Substitutions in a minibinder against a Bacillales group-specific protein

The target is a group-specific protein from Bacillales, or possibly one domain of it: MVKYQSVNCFEYIESWSYYIEKAKVTNNNLYLTFDSIEITKKHPLNPFNNGWEINKATLTFYDFEVIDAGYYDCSHVQKQEIIFDKDCLYVPTSLLEVINDFTLIIEDIKEQNETFFEHSFEGWAWKFGEDIWGYFKIRYTRMEMTWDSFHNQRDK

The starting design is a 67-residue minibinder: VINFNDETRLKLAAALLELFRRAIEEAAANGDDEDGVSPYSPEGRRRIAAKHRDEPREMILRAHRNQ

Predicted structure:
Amino acid sequence: MVKYQSVNCFEYIESWSYYIEKAKVTNNNLYLTFDSIEITKKHPLNPFNNGWEINKATLTFYDFEVIDAGYYDCSHVQKQEIIFDKDCLYVPTSLLEVINDFTLIIEDIKEQNETFFEHSFEGWAWKFGEDIWGYFKIRYTRMEMTWDSFHNQRDK
Amino acid sequence: VINFNDETRLKLAAALLELFRRAIEEAAANGDDEDGVSPYSPEGRRRIAAKHRDEPREMILRAHRNQ
């Protein structure tokens, strides 16, 4: 099978615990390459009856803008149940500093219309020799995912 | 797509980070994975995330159902 491409199909992409292998900004576009990511069985280009992990998918966010990027500093917190916005210090930083050994856990489209998407992403990032919770929010006009092959069947 | 209010989402996020940190500490205490890759290295962290991939998914889905 040759290269595959889909546009704005986020409901058919499962990114939970998938690693961003490479992040690049070129010509006002953001490129995120995952070493592996899952598409669901209902994804328009999935020919199988199950979810499948696809090989080295690149998500391209066109005409993107960084709305926010940062991490939560909880080093001073002494209680067991932490609420990041209440108990920790949000530390703004650059997008590419957040996306450093980043494993995507949660994504959420906060706003969508005919002109743009506003989309938040958060997960495990690496900074100062430890794992921290990273967050970034971007605005973009279109997302395109490209990949070369299907490589592992998922349970469903 | 699953929606939470911000407080619930960030509380869940803290629990997910703790899960990951414990998994790394456990791997380190047990002498790494099979081929000696450090759990603190980029490759080691990636493998631990992959090994525990279904746990964040289950936690997120459970929190949504209970919300």

The site lies mostly on the target's strands. It mixes aromatic and aliphatic residues, including Trp16, Phe84, Ile105, Trp124 and Trp133, with acidic ones such as Asp35, Glu53, Glu122 and Asp131. The binder covers it with two helices and an N-terminal loop. All the structures and binding effects here are computed, and none has been measured. Each variant is made from and compared with the reference, meaning the best design so far.

A13W replaces a small residue on the binder's first helix that sits against target Phe84 and Trp133. The variant scores below the starting design and is dropped. It has no reliable bound arrangement, but a reasonable inference is that an indole ring needs more room than these aromatics leave.

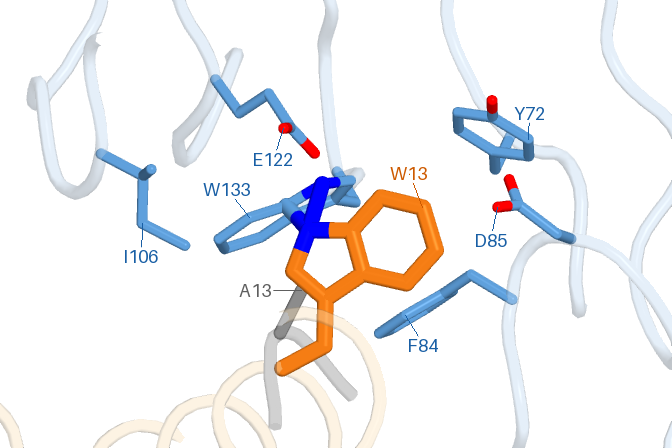
A13W near target Phe84 and Trp133, with the old side chain gray, the new one orange and target residues blue. Only one of the repeated predictions is pictured each time, with dashes for its possible hydrogen bonds; a bond that most other predictions lack is treated as absent in the text.

E7G and A14L both fall on the first helix, where Glu7 has no lasting target contact and Ala14 touches target Phe84. The pair scores level with the reference and is not kept. Leu14 reaches target Ile82 as well as Phe84. That contact may be worth little, or glycine's poor helix propensity may offset it.

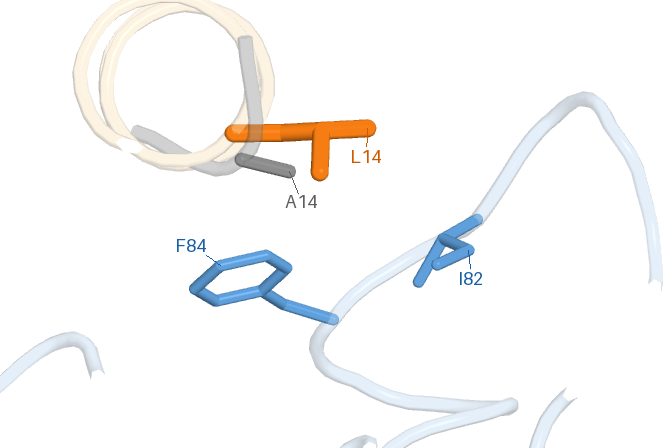
A14L with target Ile82 and Phe84.

E7Y changes the same glutamate, together with F20V, which replaces a first-helix ring resting on target Trp124. This variant comes out far behind in the prediction, and its placement is uncertain. Valine may be too short to reach the tryptophan, though the two substitutions cannot be separated here.

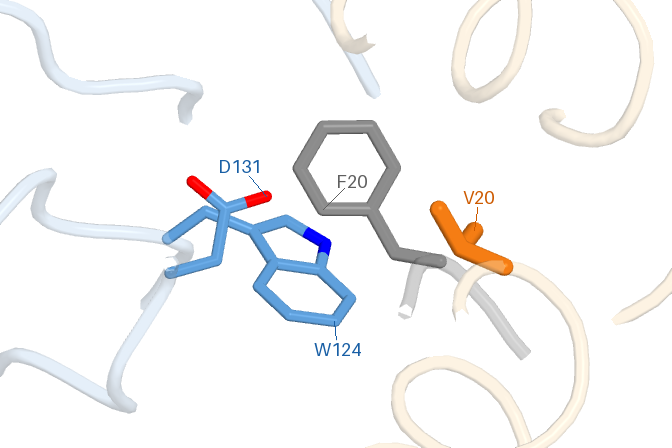
F20V with target Trp124 and Asp131.

F20R alone exchanges that ring on target Trp124 for a long, positive side chain. It is predicted to strengthen binding and becomes the reference. Arg20 still lies against Trp124 and adds a salt bridge to target Asp131, while binder Arg21 and Arg45 gain bridges to target Glu130 and Asp101, respectively. Arginine probably suits this spot because it can cover an aromatic surface and also reach the neighboring acid.

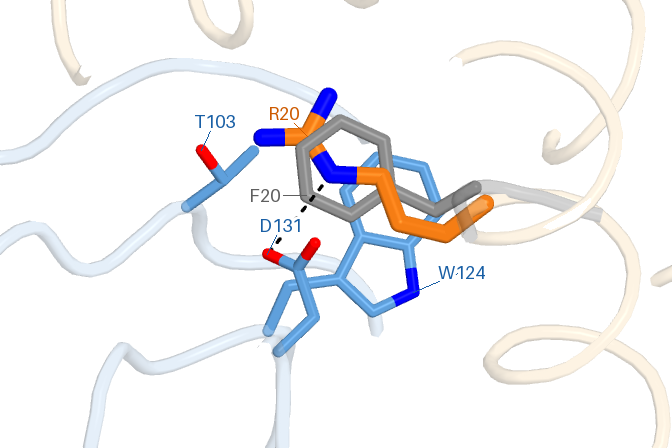
F20R with target Thr103, Trp124 and Asp131.

F4W and L16W introduce tryptophan in the N-terminal loop and first helix. Binder Phe4 only grazes target Asp108, whereas Leu16 sits against target Ile105, Ile106 and Trp133, with a backbone hydrogen bond to Trp124. The variant underperforms badly in silico and yields no dependable complex. Crowding around position 16 is a plausible cause, although Trp4 could contribute.

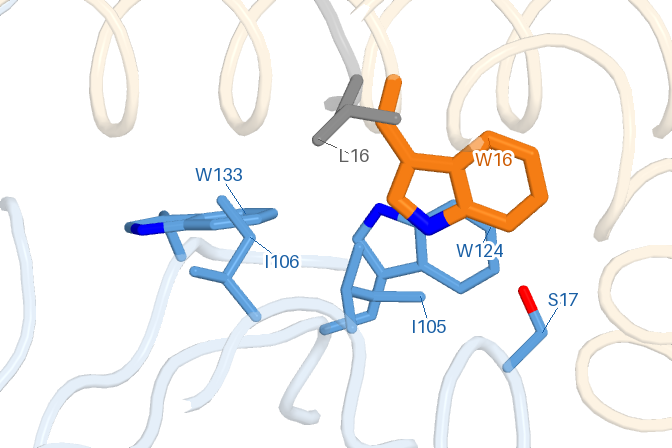
L16W laid onto the earlier design's pose, with target Ile105, Ile106, Trp124 and Trp133.

I2L and N3H alter the N-terminal loop, where Ile2 touches target Trp16 and Asn3 skims target Asp108 and Ile109. The variant scores above the reference, so both are carried forward. Leu2 keeps the Trp16 contact and forms a backbone-to-backbone hydrogen bond with target Glu107. His3 hydrogen-bonds to Asp108, and binder Val1 now engages both acids. The loop seems better fastened along the target strand, but neither substitution can take the credit alone.

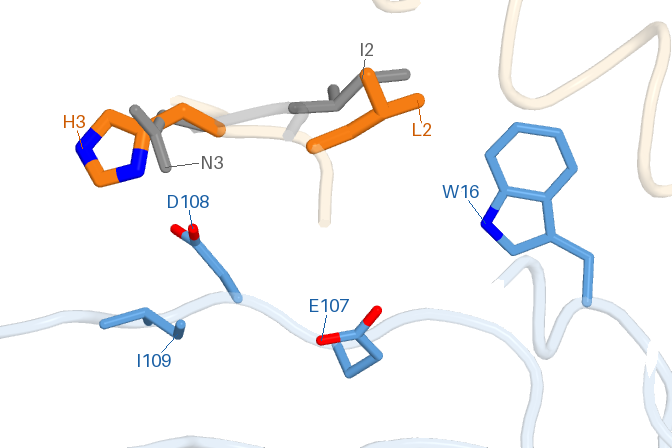
I2L and N3H with target Trp16, Glu107, Asp108 and Ile109.

V1G removes the binder's first side chain, which touches target Phe10, Glu107, Asp108 and Ile109. The prediction is essentially unchanged, and valine stays. Gly1 retains the backbone hydrogen bond to Glu107, although binder Leu2 loses its own. The valine side chain apparently adds little, perhaps because a chain end is mobile.

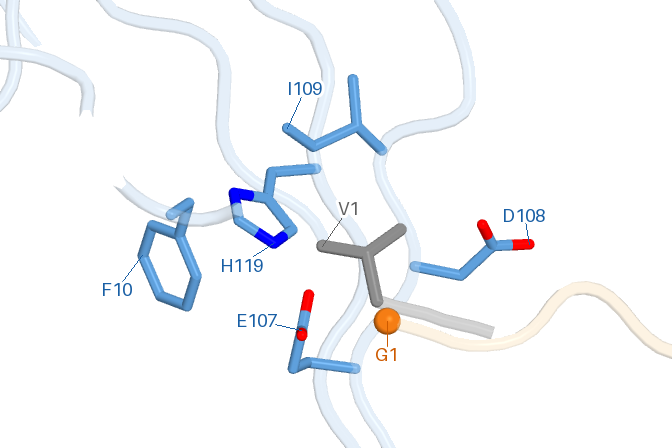
V1G with target Phe10, Glu107, Asp108 and Ile109.

A13W is next combined with R46F. Binder Ala13 faces target Phe84 and Trp133, and Arg46, on the second helix, lies against target Tyr19 and pairs with Asp35. The variant scores far below the reference, with no trustworthy binding geometry. A13W was already unfavorable alone, and removing the charge that meets Asp35 may add to the cost.

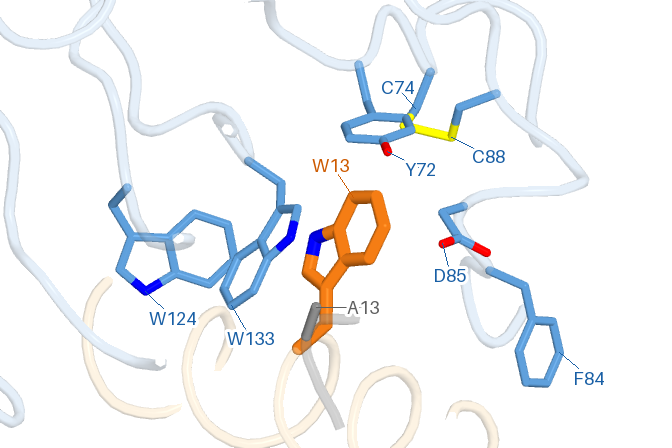
A13W with target Phe84, Trp124 and Trp133.

L10F puts a ring at a first-helix position that touches target Asp85 in the current reference. It comes out about even and is not adopted. Phe10 contacts target Tyr72 and Phe84 as well as Asp85, while binder Ala13 loses touch with Phe84. The ring seems to fit, but may simply trade one contact for another.

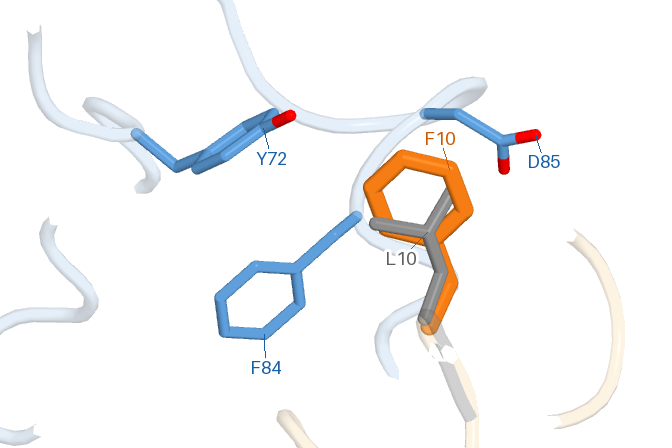
L10F with target Tyr72, Phe84 and Asp85.

L16M swaps the binder leucine lying against target Ile105 and Trp133 for an unbranched residue of similar size. It is predicted to weaken binding sharply. No well-defined complex emerges, so contacts cannot explain the size of the loss. The position may depend on leucine's particular shape, for the interface or for the binder's own packing.

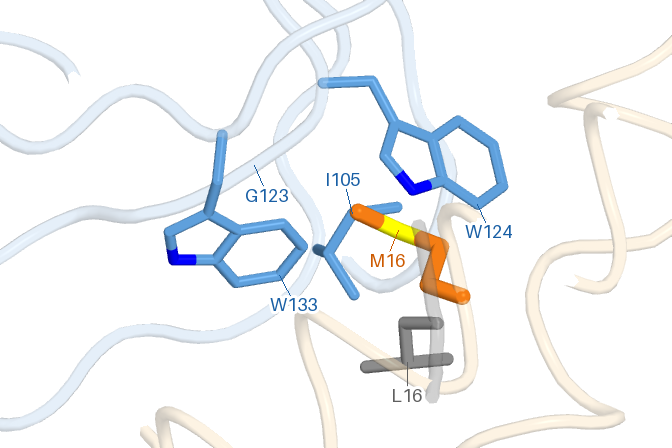
L16M laid onto the earlier design's pose, with target Ile105, Trp124 and Trp133.

P56I replaces a proline in the second helix that only brushes target Ser17 and Trp124. This variant outperforms the reference in silico and takes its place. Ile56 rests against both residues, and binder Arg53 gains a hydrogen bond to Ser17, although binder Leu16 loosens its contacts. Isoleucine probably fills the space better, and it may also steady the helix by supplying the backbone NH that proline lacks.

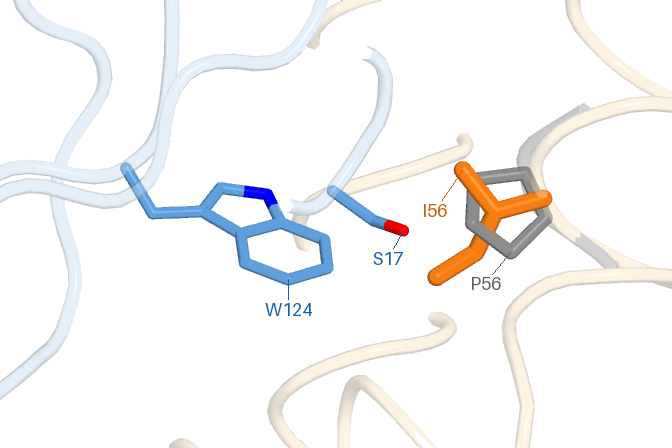
P56I with target Ser17 and Trp124.

L2E places an acid where the binder's leucine touches target Trp16 and bonds to the backbone of Glu107. The variant comes out behind. Glu2 still meets Trp16, but neither it nor binder Val1 keeps a backbone hydrogen bond to Glu107. A negative charge is probably unwelcome so near target Glu107 and Asp108, and glutamate offers the ring less nonpolar surface.

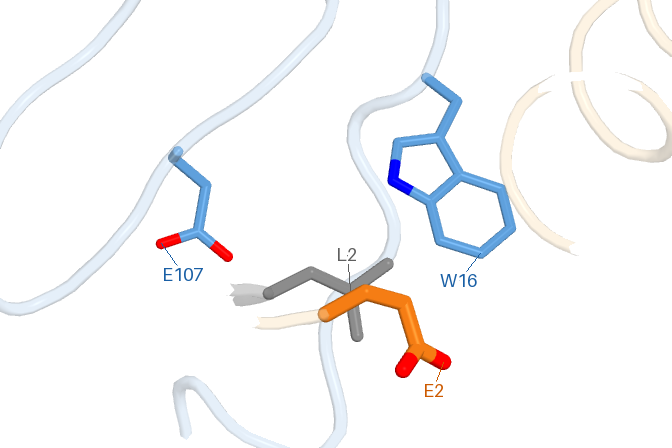
L2E with target Trp16 and Glu107.

I60A shortens a second-helix residue that spans target Trp16, Ile105 and Ile106. It scores below the reference. Ala60 reaches only Trp16, and neighboring binder Leu61 loses its contact with that ring. This hydrophobic patch appears to need more bulk than a methyl group provides.

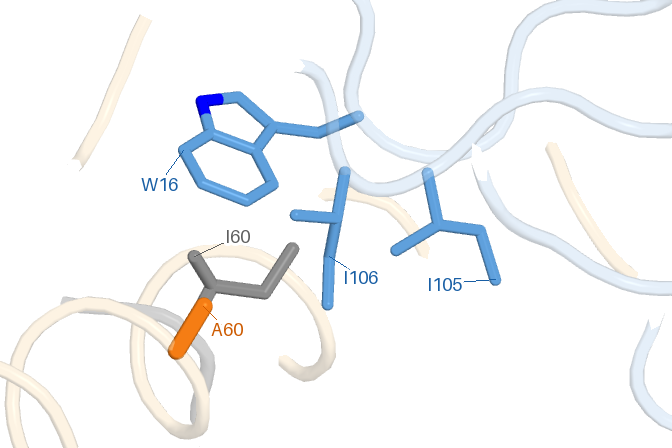
I60A with target Trp16, Ile105 and Ile106.

L2Q and R53A come together. Binder Leu2 covers target Trp16, while Arg53, on the second helix, hydrogen-bonds to target Ser17, lies against Tyr18 and forms a salt bridge with Glu53. The pair underperforms in silico. Gln2 keeps the backbone bond to target Glu107 but leaves Trp16, and Ala53 hardly reaches the target. Either loss could account for the result.

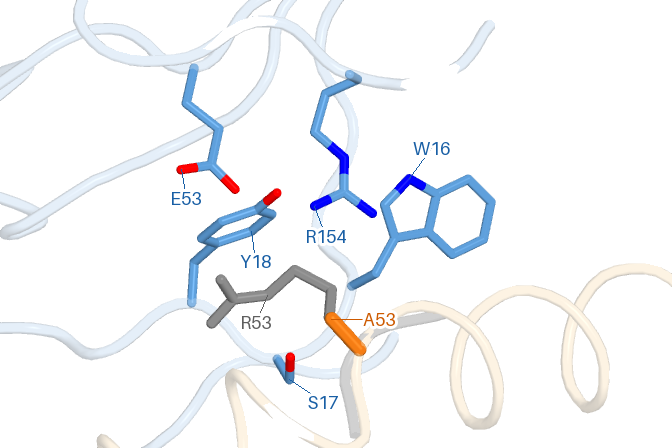
R53A with target Ser17, Tyr18 and Glu53.

Y40W enlarges a residue in the loop between the binder's helices that makes only glancing contact with target Trp126. Predicted binding is about the same, so tyrosine remains. Trp40 is just as peripheral, which probably explains the lack of effect.

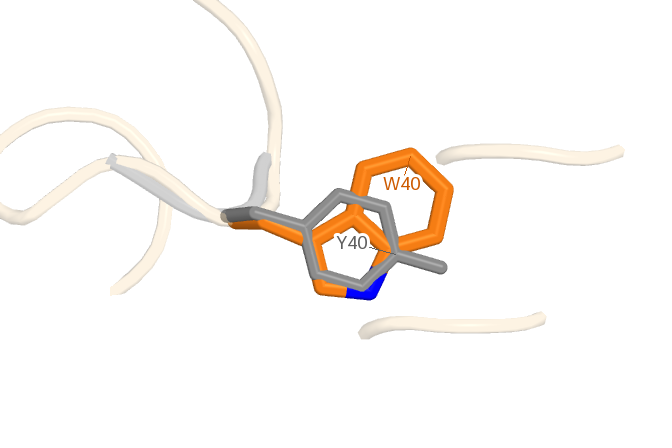
Y40W, with no target residue near enough to be drawn.

L16W is now made alone, in a reference where binder Leu16 lightly touches target Ile105, Trp124 and Trp133. It falls far behind in the prediction. Trp16 of the binder does settle against Ile105 and Trp124, but the N-terminal loop loses its backbone bonds to target Glu107, and binder Ala14 leaves target Phe84. The large ring seems to gain local contact by shifting the rest of the binder. Light contact with the target evidently does not make a position free to change.

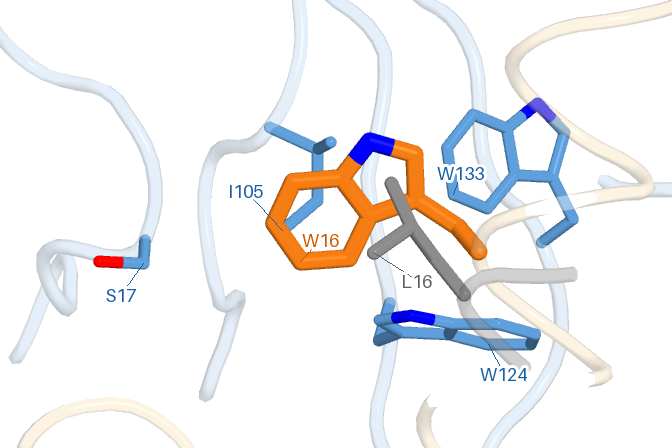
L16W with target Ser17, Ile105, Trp124 and Trp133.

D54L removes a second-helix acid that pairs with target Arg154 but also lies near target Asp155. The variant roughly ties with the reference and is not retained. Leu54 has no persistent target contact. Losing an attraction and a repulsion together may leave little net change.

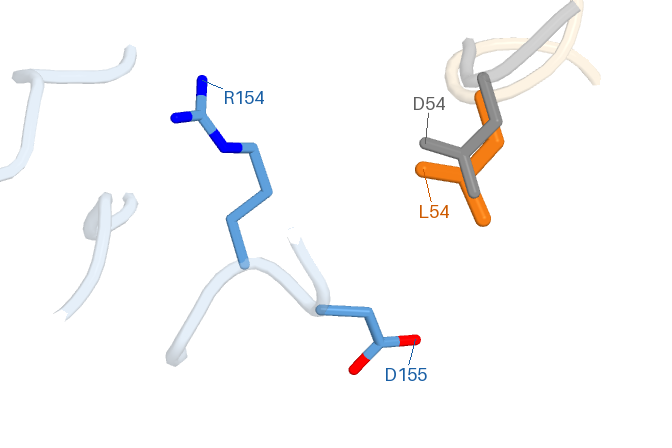
D54L with target Arg154 and Asp155.

R20I and R45L make an arginine on each helix nonpolar. Binder Arg20 meets target Trp124 and Asp131, and binder Arg45 meets target Trp126 and Asp101. The combination is predicted to weaken binding greatly. Each new residue keeps its tryptophan contact but loses its salt bridge, and a new bridge from binder Arg21 to Asp131 does not make up the difference. This suggests that charge pairing matters here, without showing which arginine matters more.

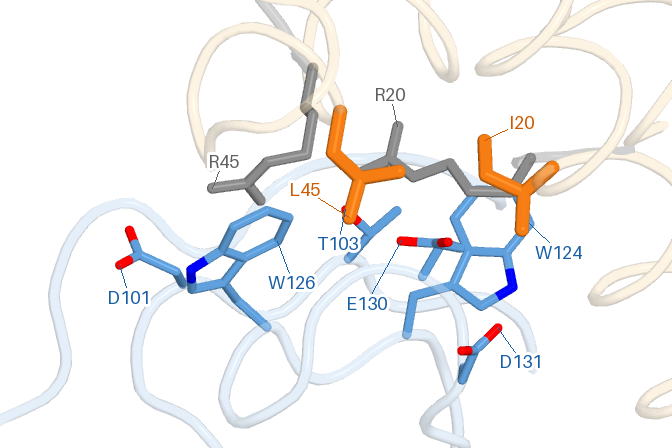
R20I and R45L with target Asp101, Trp124, Trp126 and Asp131.

L17Y changes a first-helix leucine surrounded by target Phe84, Trp124, Asp131, Ile132 and Trp133. It scores far below the reference. Tyr17 keeps only Phe84 and Trp124, and the binder's N-terminal backbone bonds to target Glu107 disappear. The longer, rigid ring probably cannot sit where leucine does and displaces the helix.

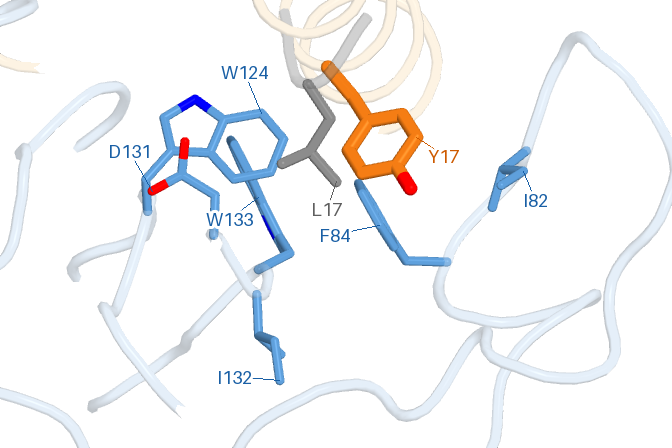
L17Y with target Phe84, Trp124, Asp131, Ile132 and Trp133.

The best design overall carries I2L, N3H, F20R and P56I, and comes out far ahead of the start in the prediction: VLHFNDETRLKLAAALLELRRRAIEEAAANGDDEDGVSPYSPEGRRRIAAKHRDEIREMILRAHRNQ

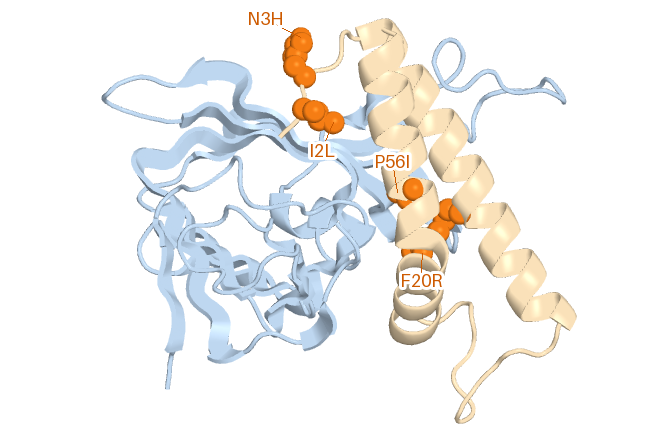
The final complex, with the target pale blue, the binder pale orange and side chains that differ from the start as orange spheres.

For this target, the predictions favor a closely fitted nonpolar center. On the binder's first helix, that means a small residue at 13 and leucines at 16 and 17. On the second, it means isoleucine at 56 against target Trp124 and at 60 against target Trp16, Ile105 and Ile106. In the N-terminal loop, they favor Leu2 with His3, lying along target Glu107 and Asp108.

Around that center, they favor arginine where a target aromatic sits beside an acid. The clearest case is binder position 20, while the support for Arg45, Arg46 and Arg53 comes only from their contacts and from paired substitutions. Binder positions 1, 10, 40 and 54 tolerate the changes tried without gaining from them. The predictions argue against large aromatics at 13, 16 or 17, methionine at 16, an acid at 2, alanine at 60, and making both 20 and 45 nonpolar.